# Substitutions in a nanobody against a DUF2249 protein

The target is a DUF2249 domain-containing protein from a Dehalococcoidia bacterium.

Target sequence: MTDAREVDLRGIDLSQLVAHAQLVIDAATAGEHLLVLADHQVVLTYLVPTAATNGLRCRFGPPDGGVWRVELSPRQKPASAEPDAGKE

Starting nanobody, numbered sequentially: QVQLVESGGGLVQAGGSLTLSCVASGRTFSILTMGWFRQAPGKEREFVAAISWFGAITNYADSVKGRFTISRDDAKNTVYLQMNSLKPEETAVYYCAATNYVGDDLREEDFDYWGQGTQVTVSS

Predicted starting complex, target first:
Amino acid sequence: MTDAREVDLRGIDLSQLVAHAQLVIDAATAGEHLLVLADHQVVLTYLVPTAATNGLRCRFGPPDGGVWRVELSPRQKPASAEPDAGKE
Amino acid sequence: QVQLVESGGGLVQAGGSLTLSCVASGRTFSILTMGWFRQAPGKEREFVAAISWFGAITNYADSVKGRFTISRDDAKNTVYLQMNSLKPEETAVYYCAATNYVGDDLREEDFDYWGQGTQVTVSS
Repeated sequence: MTDAREVDLRGIDLSQLVAHAQLVIDAATAGEHLLVLADHQVVLTYLVPTAATNGLRCRFGPPDGGVWRVELSPRQKPASAEPDAGKE
Repeated sequence: QVQLVESGGGLVQAGGSLTLSCVASGRTFSILTMGWFRQAPGKEREFVAAISWFGAITNYADSVKGRFTISRDDAKNTVYLQMNSLKPEETAVYYCAATNYVGDDLREEDFDYWGQGTQVTVSS
């Protein structure tokens, strides 16, 4: 497995937020695993609910050094498709 | 570190209602997804409901949709589970849990913080 692709949204012009977020959502929906960097909370308040509504897995914690790190990944494969016999 | 303490369990007759509460301590993760799981005697623990950051996303197990409502009060660091029209098969220990994940694909293994549980008994 490759590491998540880093997408740096720090310092963006907030008038471009929707456009940047849409590219990120599209990439993750297409199967990419992304680590999004943001330095404004408004990026998260748009990105996180939008990603969740599009069926993506989203994980993040409190900012570190003023930077939010948001992990986005595609919806997991159905559990019955692979390690069916080895639950947990 | 987050500590979770459930309350509100007890005995209720079938068709009755009960409200569970879970108080979270540790303010570093006020944006956590909060959820409820339950474990009936002799069964595996199962997902009941979850509510994500800002309350914008709620998820319910199919068996409880329309009867249970999850909500949160950020001022009190408390999540609630309102259970209506309770059935005897809903007798279980109910656990509060929390995770950093958001979305509709939440699994028990995603939850890192757990309460000790509160007993709900629904009599016929």

All structures and outcomes here are computed predictions, and none has been measured.

## Step 1: Asn100→Val

Once Asn100→Val is made in CDR3, the binder is predicted to hold the target more loosely. The asparagine rests against target Arg59, whereas the valine variant has no reliably modelled binding position, leaving the cause uncertain. The starting design remains the current lead.

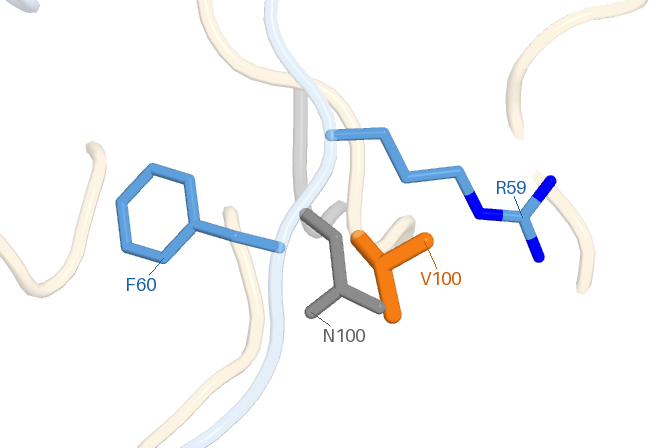
Asn100→Val is shown near target Arg59 and Phe60, with the old side chain gray, the new one orange and target residues blue. Dashes in these pictures mark polar contacts in a single prediction; a bond that most other predictions lack is treated as absent in the text.

## Step 2: Asp104→Thr/Asp105→Asn/Asp110→Gly

The predicted outcome of Asp104→Thr/Asp105→Asn/Asp110→Gly is a large loss of engagement, and the variant is dropped. In the current lead, Asp104 and Asp110 form salt bridges with target Arg75 and Arg57 respectively, and Asp105 lies against Arg75. The variant cannot be placed with confidence. Lost charge pairing in CDR3 is a likely cause, though no single substitution can be blamed.

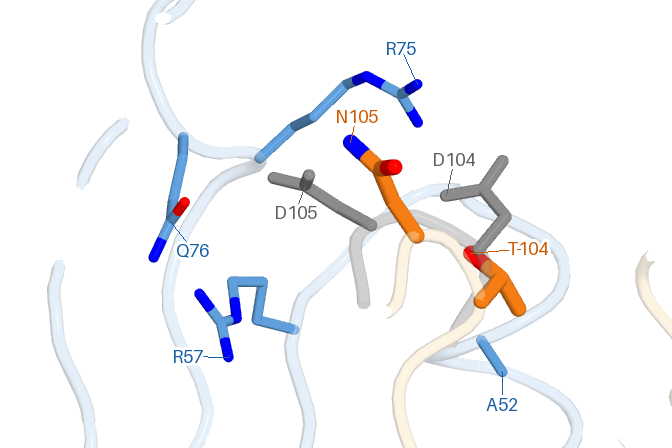
Asp104→Thr and Asp105→Asn are overlaid on the earlier design's pose, near target Arg57, Arg75 and Gln76.

## Step 3: Phe54→Lys/Gly103→Ser/Glu109→Asp

Edited by Phe54→Lys/Gly103→Ser/Glu109→Asp, the binder is expected to bind much more strongly and becomes the current lead. In CDR2, position 54 moves its contact along a target helix from Thr45 to Gln41, and binder Ala56 gains contact with target Pro49. In CDR3, Gly103 only grazes target Ala52, whereas Ser103 rests on target Arg57. Position 109 makes no lasting contact in either form. The substitutions' individual contributions cannot be separated.

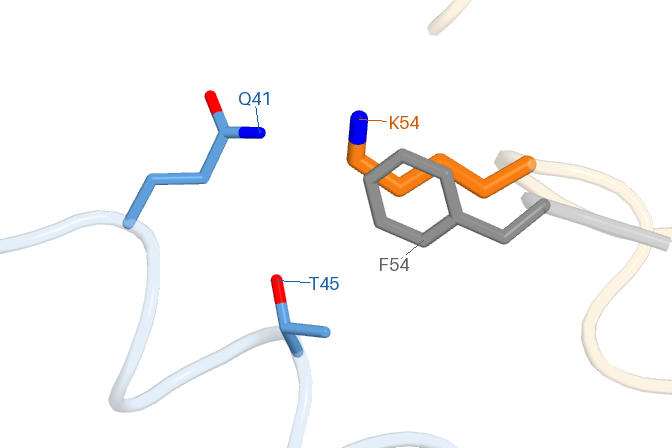
Phe54→Lys is shown with target Gln41 and Thr45.

## Step 4: Asp104→Glu

Carrying Asp104→Glu, the modelled complex appears more stable, and this variant becomes the current lead. The aspartate's salt bridge with target Arg75 gives way to glutamate packing against Ala52 and Thr53 on a target helix. The extra methylene probably supplies the reach, while binder Asp105 now pairs with Arg75.

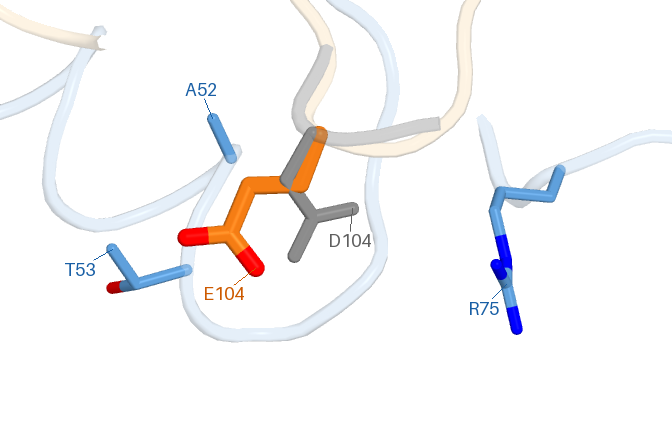
Asp104→Glu is shown with target Ala52, Thr53 and Arg75.

## Step 5: Asp105→Arg

In the Asp105→Arg variant, predicted recognition of the target is poorer, so Asp105 stays. Arginine gives up the salt bridge with target Arg75 and lies against target Ala79. Binder Thr28 gains contact with target Pro62, but binder Ile57 leaves target Ala52. Reversing the charge beside Arg75 plausibly explains the loss.

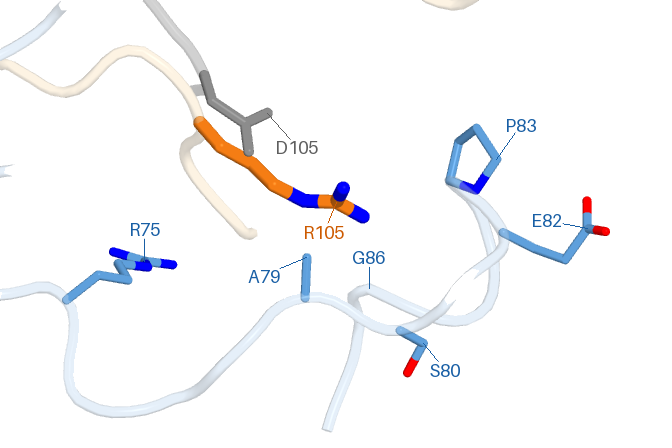
Asp105→Arg is shown with target residues including Arg75 and Ala79.

## Step 6: Thr28→Val/Ser103→Val/Asp105→Gln

Introduced together, Thr28→Val/Ser103→Val/Asp105→Gln severely compromise predicted affinity and are not kept. Position 28 in CDR1 skims target Pro62 either way. Val103 touches target Arg75 as well as Arg57, and Gln105 trades the Arg75 salt bridge for a backbone hydrogen bond. Binder Asp110 picks up a bridge to Arg75, but binder Ile31 and Ile57 lose target Pro62 and Ala52 respectively. Added bulk and lost charge may both contribute.

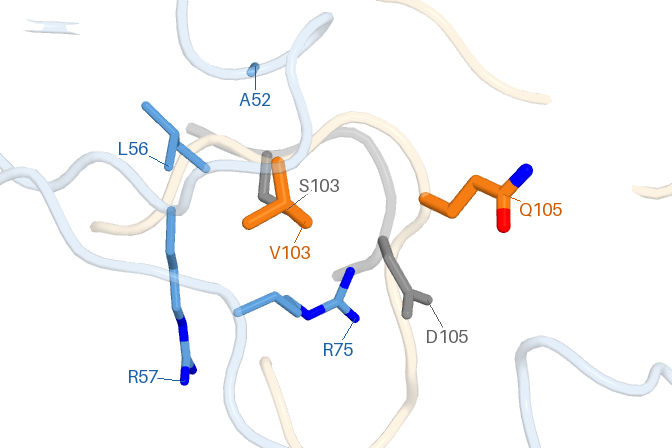
Ser103→Val and Asp105→Gln are shown with target Ala52, Leu56, Arg57 and Arg75.

## Step 7: Ser103→Leu

With Ser103→Leu in place, computed binding is looser, and serine is retained. Leucine adds target Arg75 to the existing Arg57 contact, and binder Asp110 again bridges to Arg75. However, binder Ile31 leaves target Pro62, and binder Ile57 and Glu104 both leave target Ala52. The resemblance to step 6 suggests that bulk here displaces other parts of the interface.

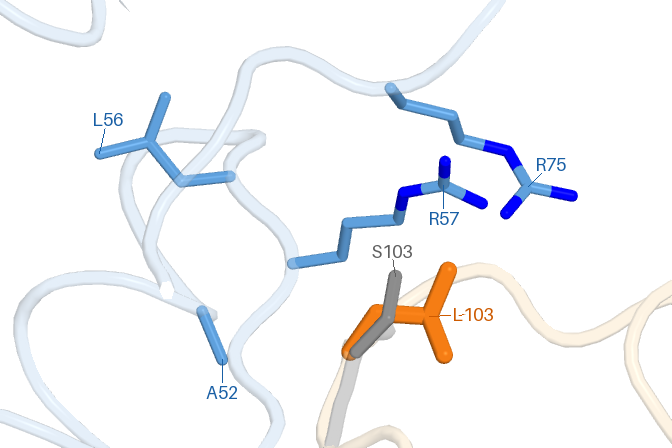
Ser103→Leu is shown with target Ala52, Leu56, Arg57 and Arg75.

## Step 8: Trp53→Ile/Ile57→Tyr/Glu104→Tyr

The computed result of Trp53→Ile/Ile57→Tyr/Glu104→Tyr is a large loss of engagement, so the current lead stands. Trp53 spans target Gln41, Leu44, Thr45, Val48 and Phe60, while Ile57 and Glu104 together cover target Pro49, Ala52 and Thr53. No dependable arrangement emerges for the variant. Removing the broad indole ring and crowding the helix with tyrosines are both possible causes.

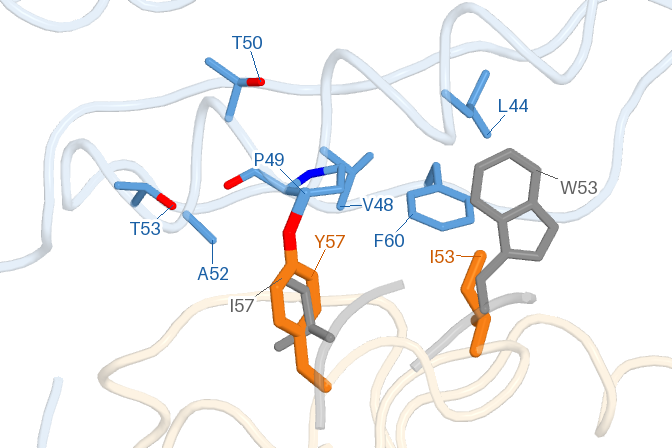
Trp53→Ile and Ile57→Tyr are shown with target residues including Leu44, Val48, Pro49, Ala52 and Phe60.

## Step 9: Asn100→Ile

If edited by Asn100→Ile, the binder is expected to bind far less strongly, so Asn100 stays. The asparagine only brushes target Cys58, Arg59 and Phe60, and the variant's placement is uncertain, so contacts do not explain the size of the loss. Isoleucine, like valine, is nonpolar and β-branched, which may disturb the loop's shape.

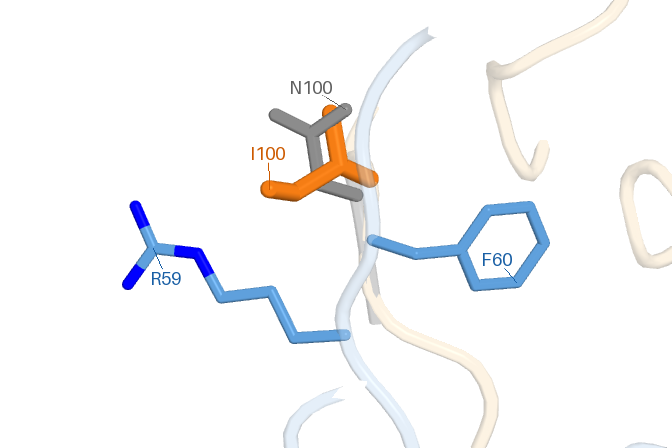
Asn100→Ile is overlaid on the earlier design's pose, near target Arg59 and Phe60.

## Step 10: Tyr101→Ile

With Tyr101→Ile, the modelled complex appears more stable, and the variant becomes the current lead. Both side chains lie against target Arg57 and Arg59, but binder Asn100 now forms a main-chain hydrogen bond with target Phe60. The compact, strand-favoring isoleucine may let CDR3 sit better along the target's strand.

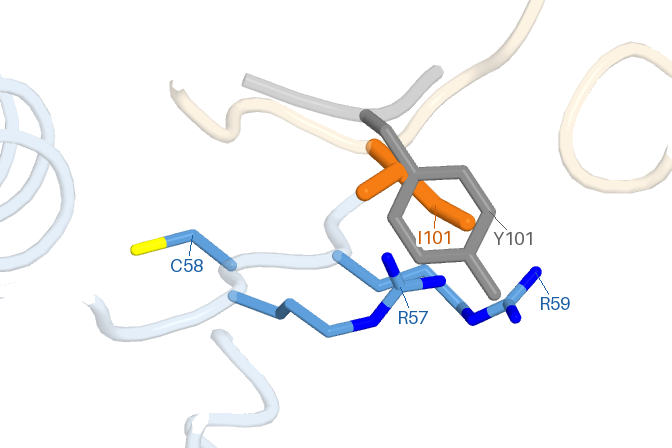
Tyr101→Ile is shown with target Arg57, Cys58 and Arg59.

## Step 11: Asp105→Arg/Leu106→Ile/Arg107→Lys

In the Asp105→Arg/Leu106→Ile/Arg107→Lys variant, predicted recognition is much poorer, and the set is discarded. Position 105 loses its salt bridge and scarcely reaches target Arg75. Arg107 rests on target Gln76, whereas Lys107 brings positive charge near Arg75. Position 106 has no persistent contact either way. Binder Ile57 and Glu104 also lose target Pro49 and Ala52 respectively. Charge mismatch probably contributes, as in step 5.

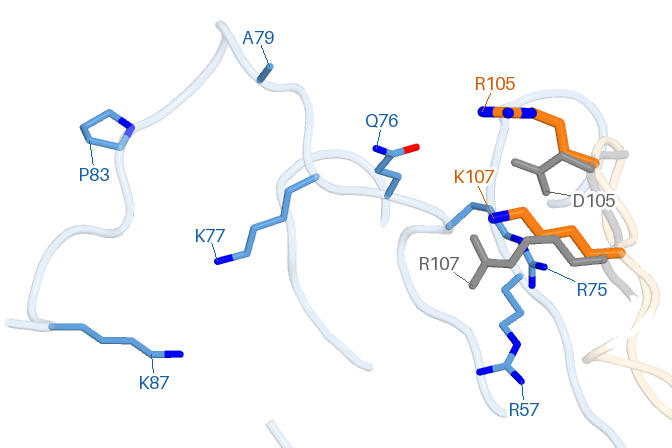
Asp105→Arg and Arg107→Lys are shown with target residues including Arg57, Arg75 and Gln76.

## Step 12: Trp53→Phe

Introduced into the binder, Trp53→Phe roughly conserves predicted affinity, and the current lead keeps tryptophan. Phenylalanine holds target Leu44, Thr45 and Phe60 but loses Gln41 and Val48, while binder Lys54 gains target Thr45. A smaller aromatic ring apparently supplies enough of the packing.

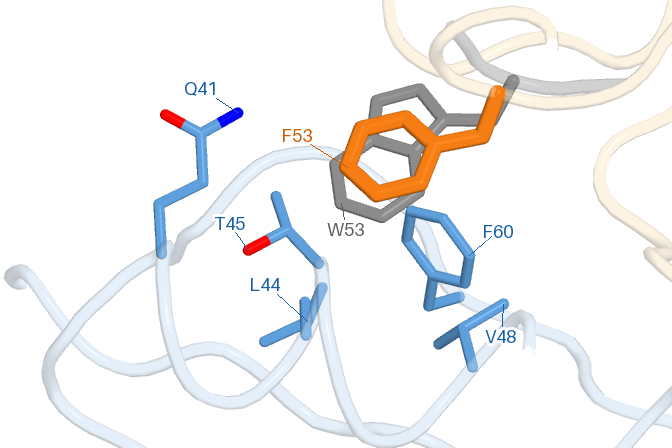
Trp53→Phe is shown with target Gln41, Leu44, Thr45, Val48 and Phe60.

## Step 13: Asn100→Arg

Once Asn100→Arg is made, the binder is predicted to bind about as before, and the current lead is unchanged. Arginine still lies against target Arg59, but loses the hydrogen bonds to that residue and target Phe60 and brings like charges together. These contacts do not explain the tolerance, although arginine, like asparagine, is polar and lacks a β-branch.

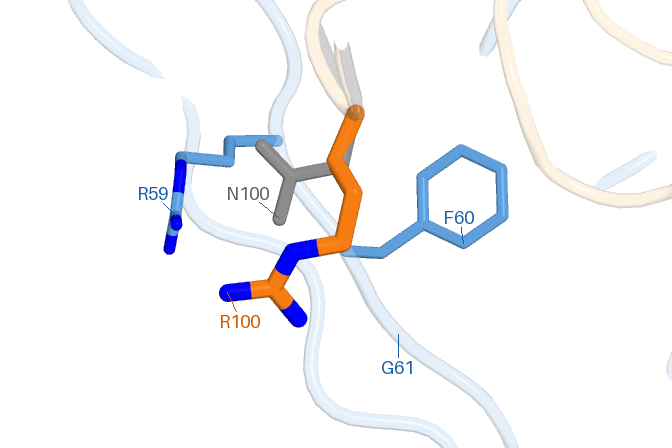
Asn100→Arg is shown with target Arg59, Phe60 and Gly61.

## Step 14: Ile101→Asp

The predicted effect of Ile101→Asp is a large loss of engagement, so Ile101 stays. Aspartate forms salt bridges with target Arg57 and Arg59, and binder Thr28 and Asp110 gain contacts. Yet packing against Arg59 disappears, binder Ile57 leaves target Pro49 and Ala52, and binder Asn100 trades its main-chain pairing with target Phe60 for a different hydrogen bond. The bridges apparently cannot repay the lost packing and the cost of desolvating a carboxylate.

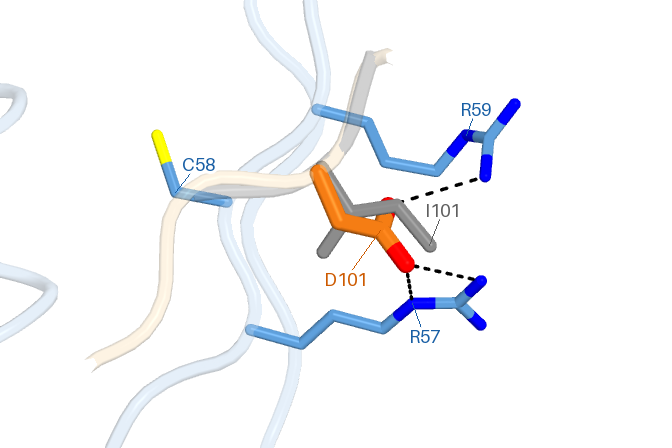
Ile101→Asp is shown with target Arg57, Cys58 and Arg59.

## Step 15: Leu106→Phe

Edited by Leu106→Phe, the binder is expected to bind less strongly, and leucine is retained. Neither residue touches the target consistently, so contacts offer no explanation. An effect on CDR3 conformation is possible.

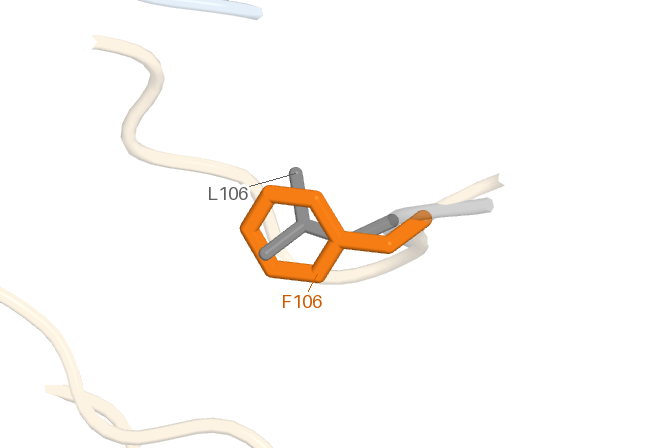
Leu106→Phe is shown with no target residue close enough to draw.

## Step 16: Ser103→Ala

Carrying Ser103→Ala, the modelled complex appears about as stable as that of the current lead, which keeps serine. Alanine preserves the contact with target Arg57, while binder Arg107 gains target Pro78 and binder Ile57 loses target Pro49. Small size seems to matter more here than the hydroxyl.

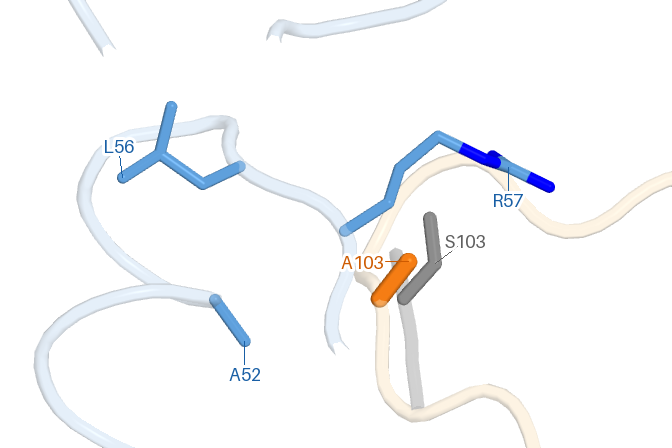
Ser103→Ala is shown with target Ala52, Leu56 and Arg57.

## Phe54→Lys/Tyr101→Ile/Gly103→Ser/Asp104→Glu/Glu109→Asp

The best design combines steps 3, 4 and 10. Its interface is confidently modelled, and it is predicted to bind far better than the starting nanobody.

Final sequence: QVQLVESGGGLVQAGGSLTLSCVASGRTFSILTMGWFRQAPGKEREFVAAISWKGAITNYADSVKGRFTISRDDAKNTVYLQMNSLKPEETAVYYCAATNIVSEDLREDDFDYWGQGTQVTVSS

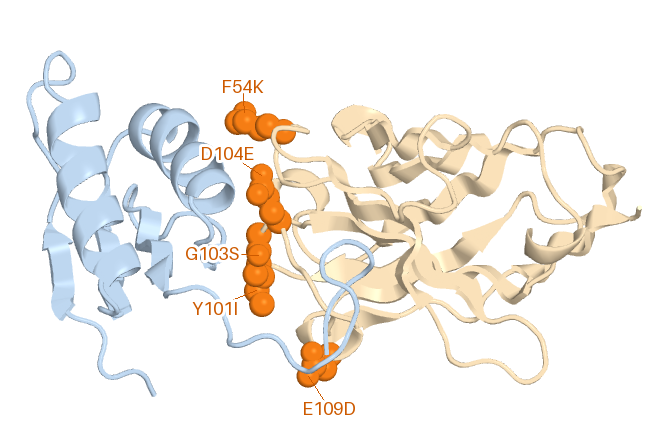
The final complex is shown with the target pale blue, the binder pale orange and the substituted side chains as orange spheres.

## What the target wants from a binder

The predictions favor a CDR3 that pairs with the target's backbone, binder Asn100 with target Phe60 and binder Val102 with target Cys58. Position 100 accepts asparagine or arginine, 101 does best with isoleucine, and 103 suits a small residue. Binder Glu104 reaches the target helix, while binder Asp105 and Asp110 complement target Arg75 and Arg57. In CDR2, an aromatic residue at 53 covers target Leu44, Thr45 and Phe60, and the binder's nonpolar Ala56 and Ile57 together cover target Pro49 and Ala52. In CDR1, Ile31 lies along target Phe60 to Pro62.

The predictions disfavor β-branched nonpolar residues at binder position 100, aspartate at 101, bulk at 103, arginine at 105 and phenylalanine at 106. They also caution against gaining a salt bridge at the expense of existing packing.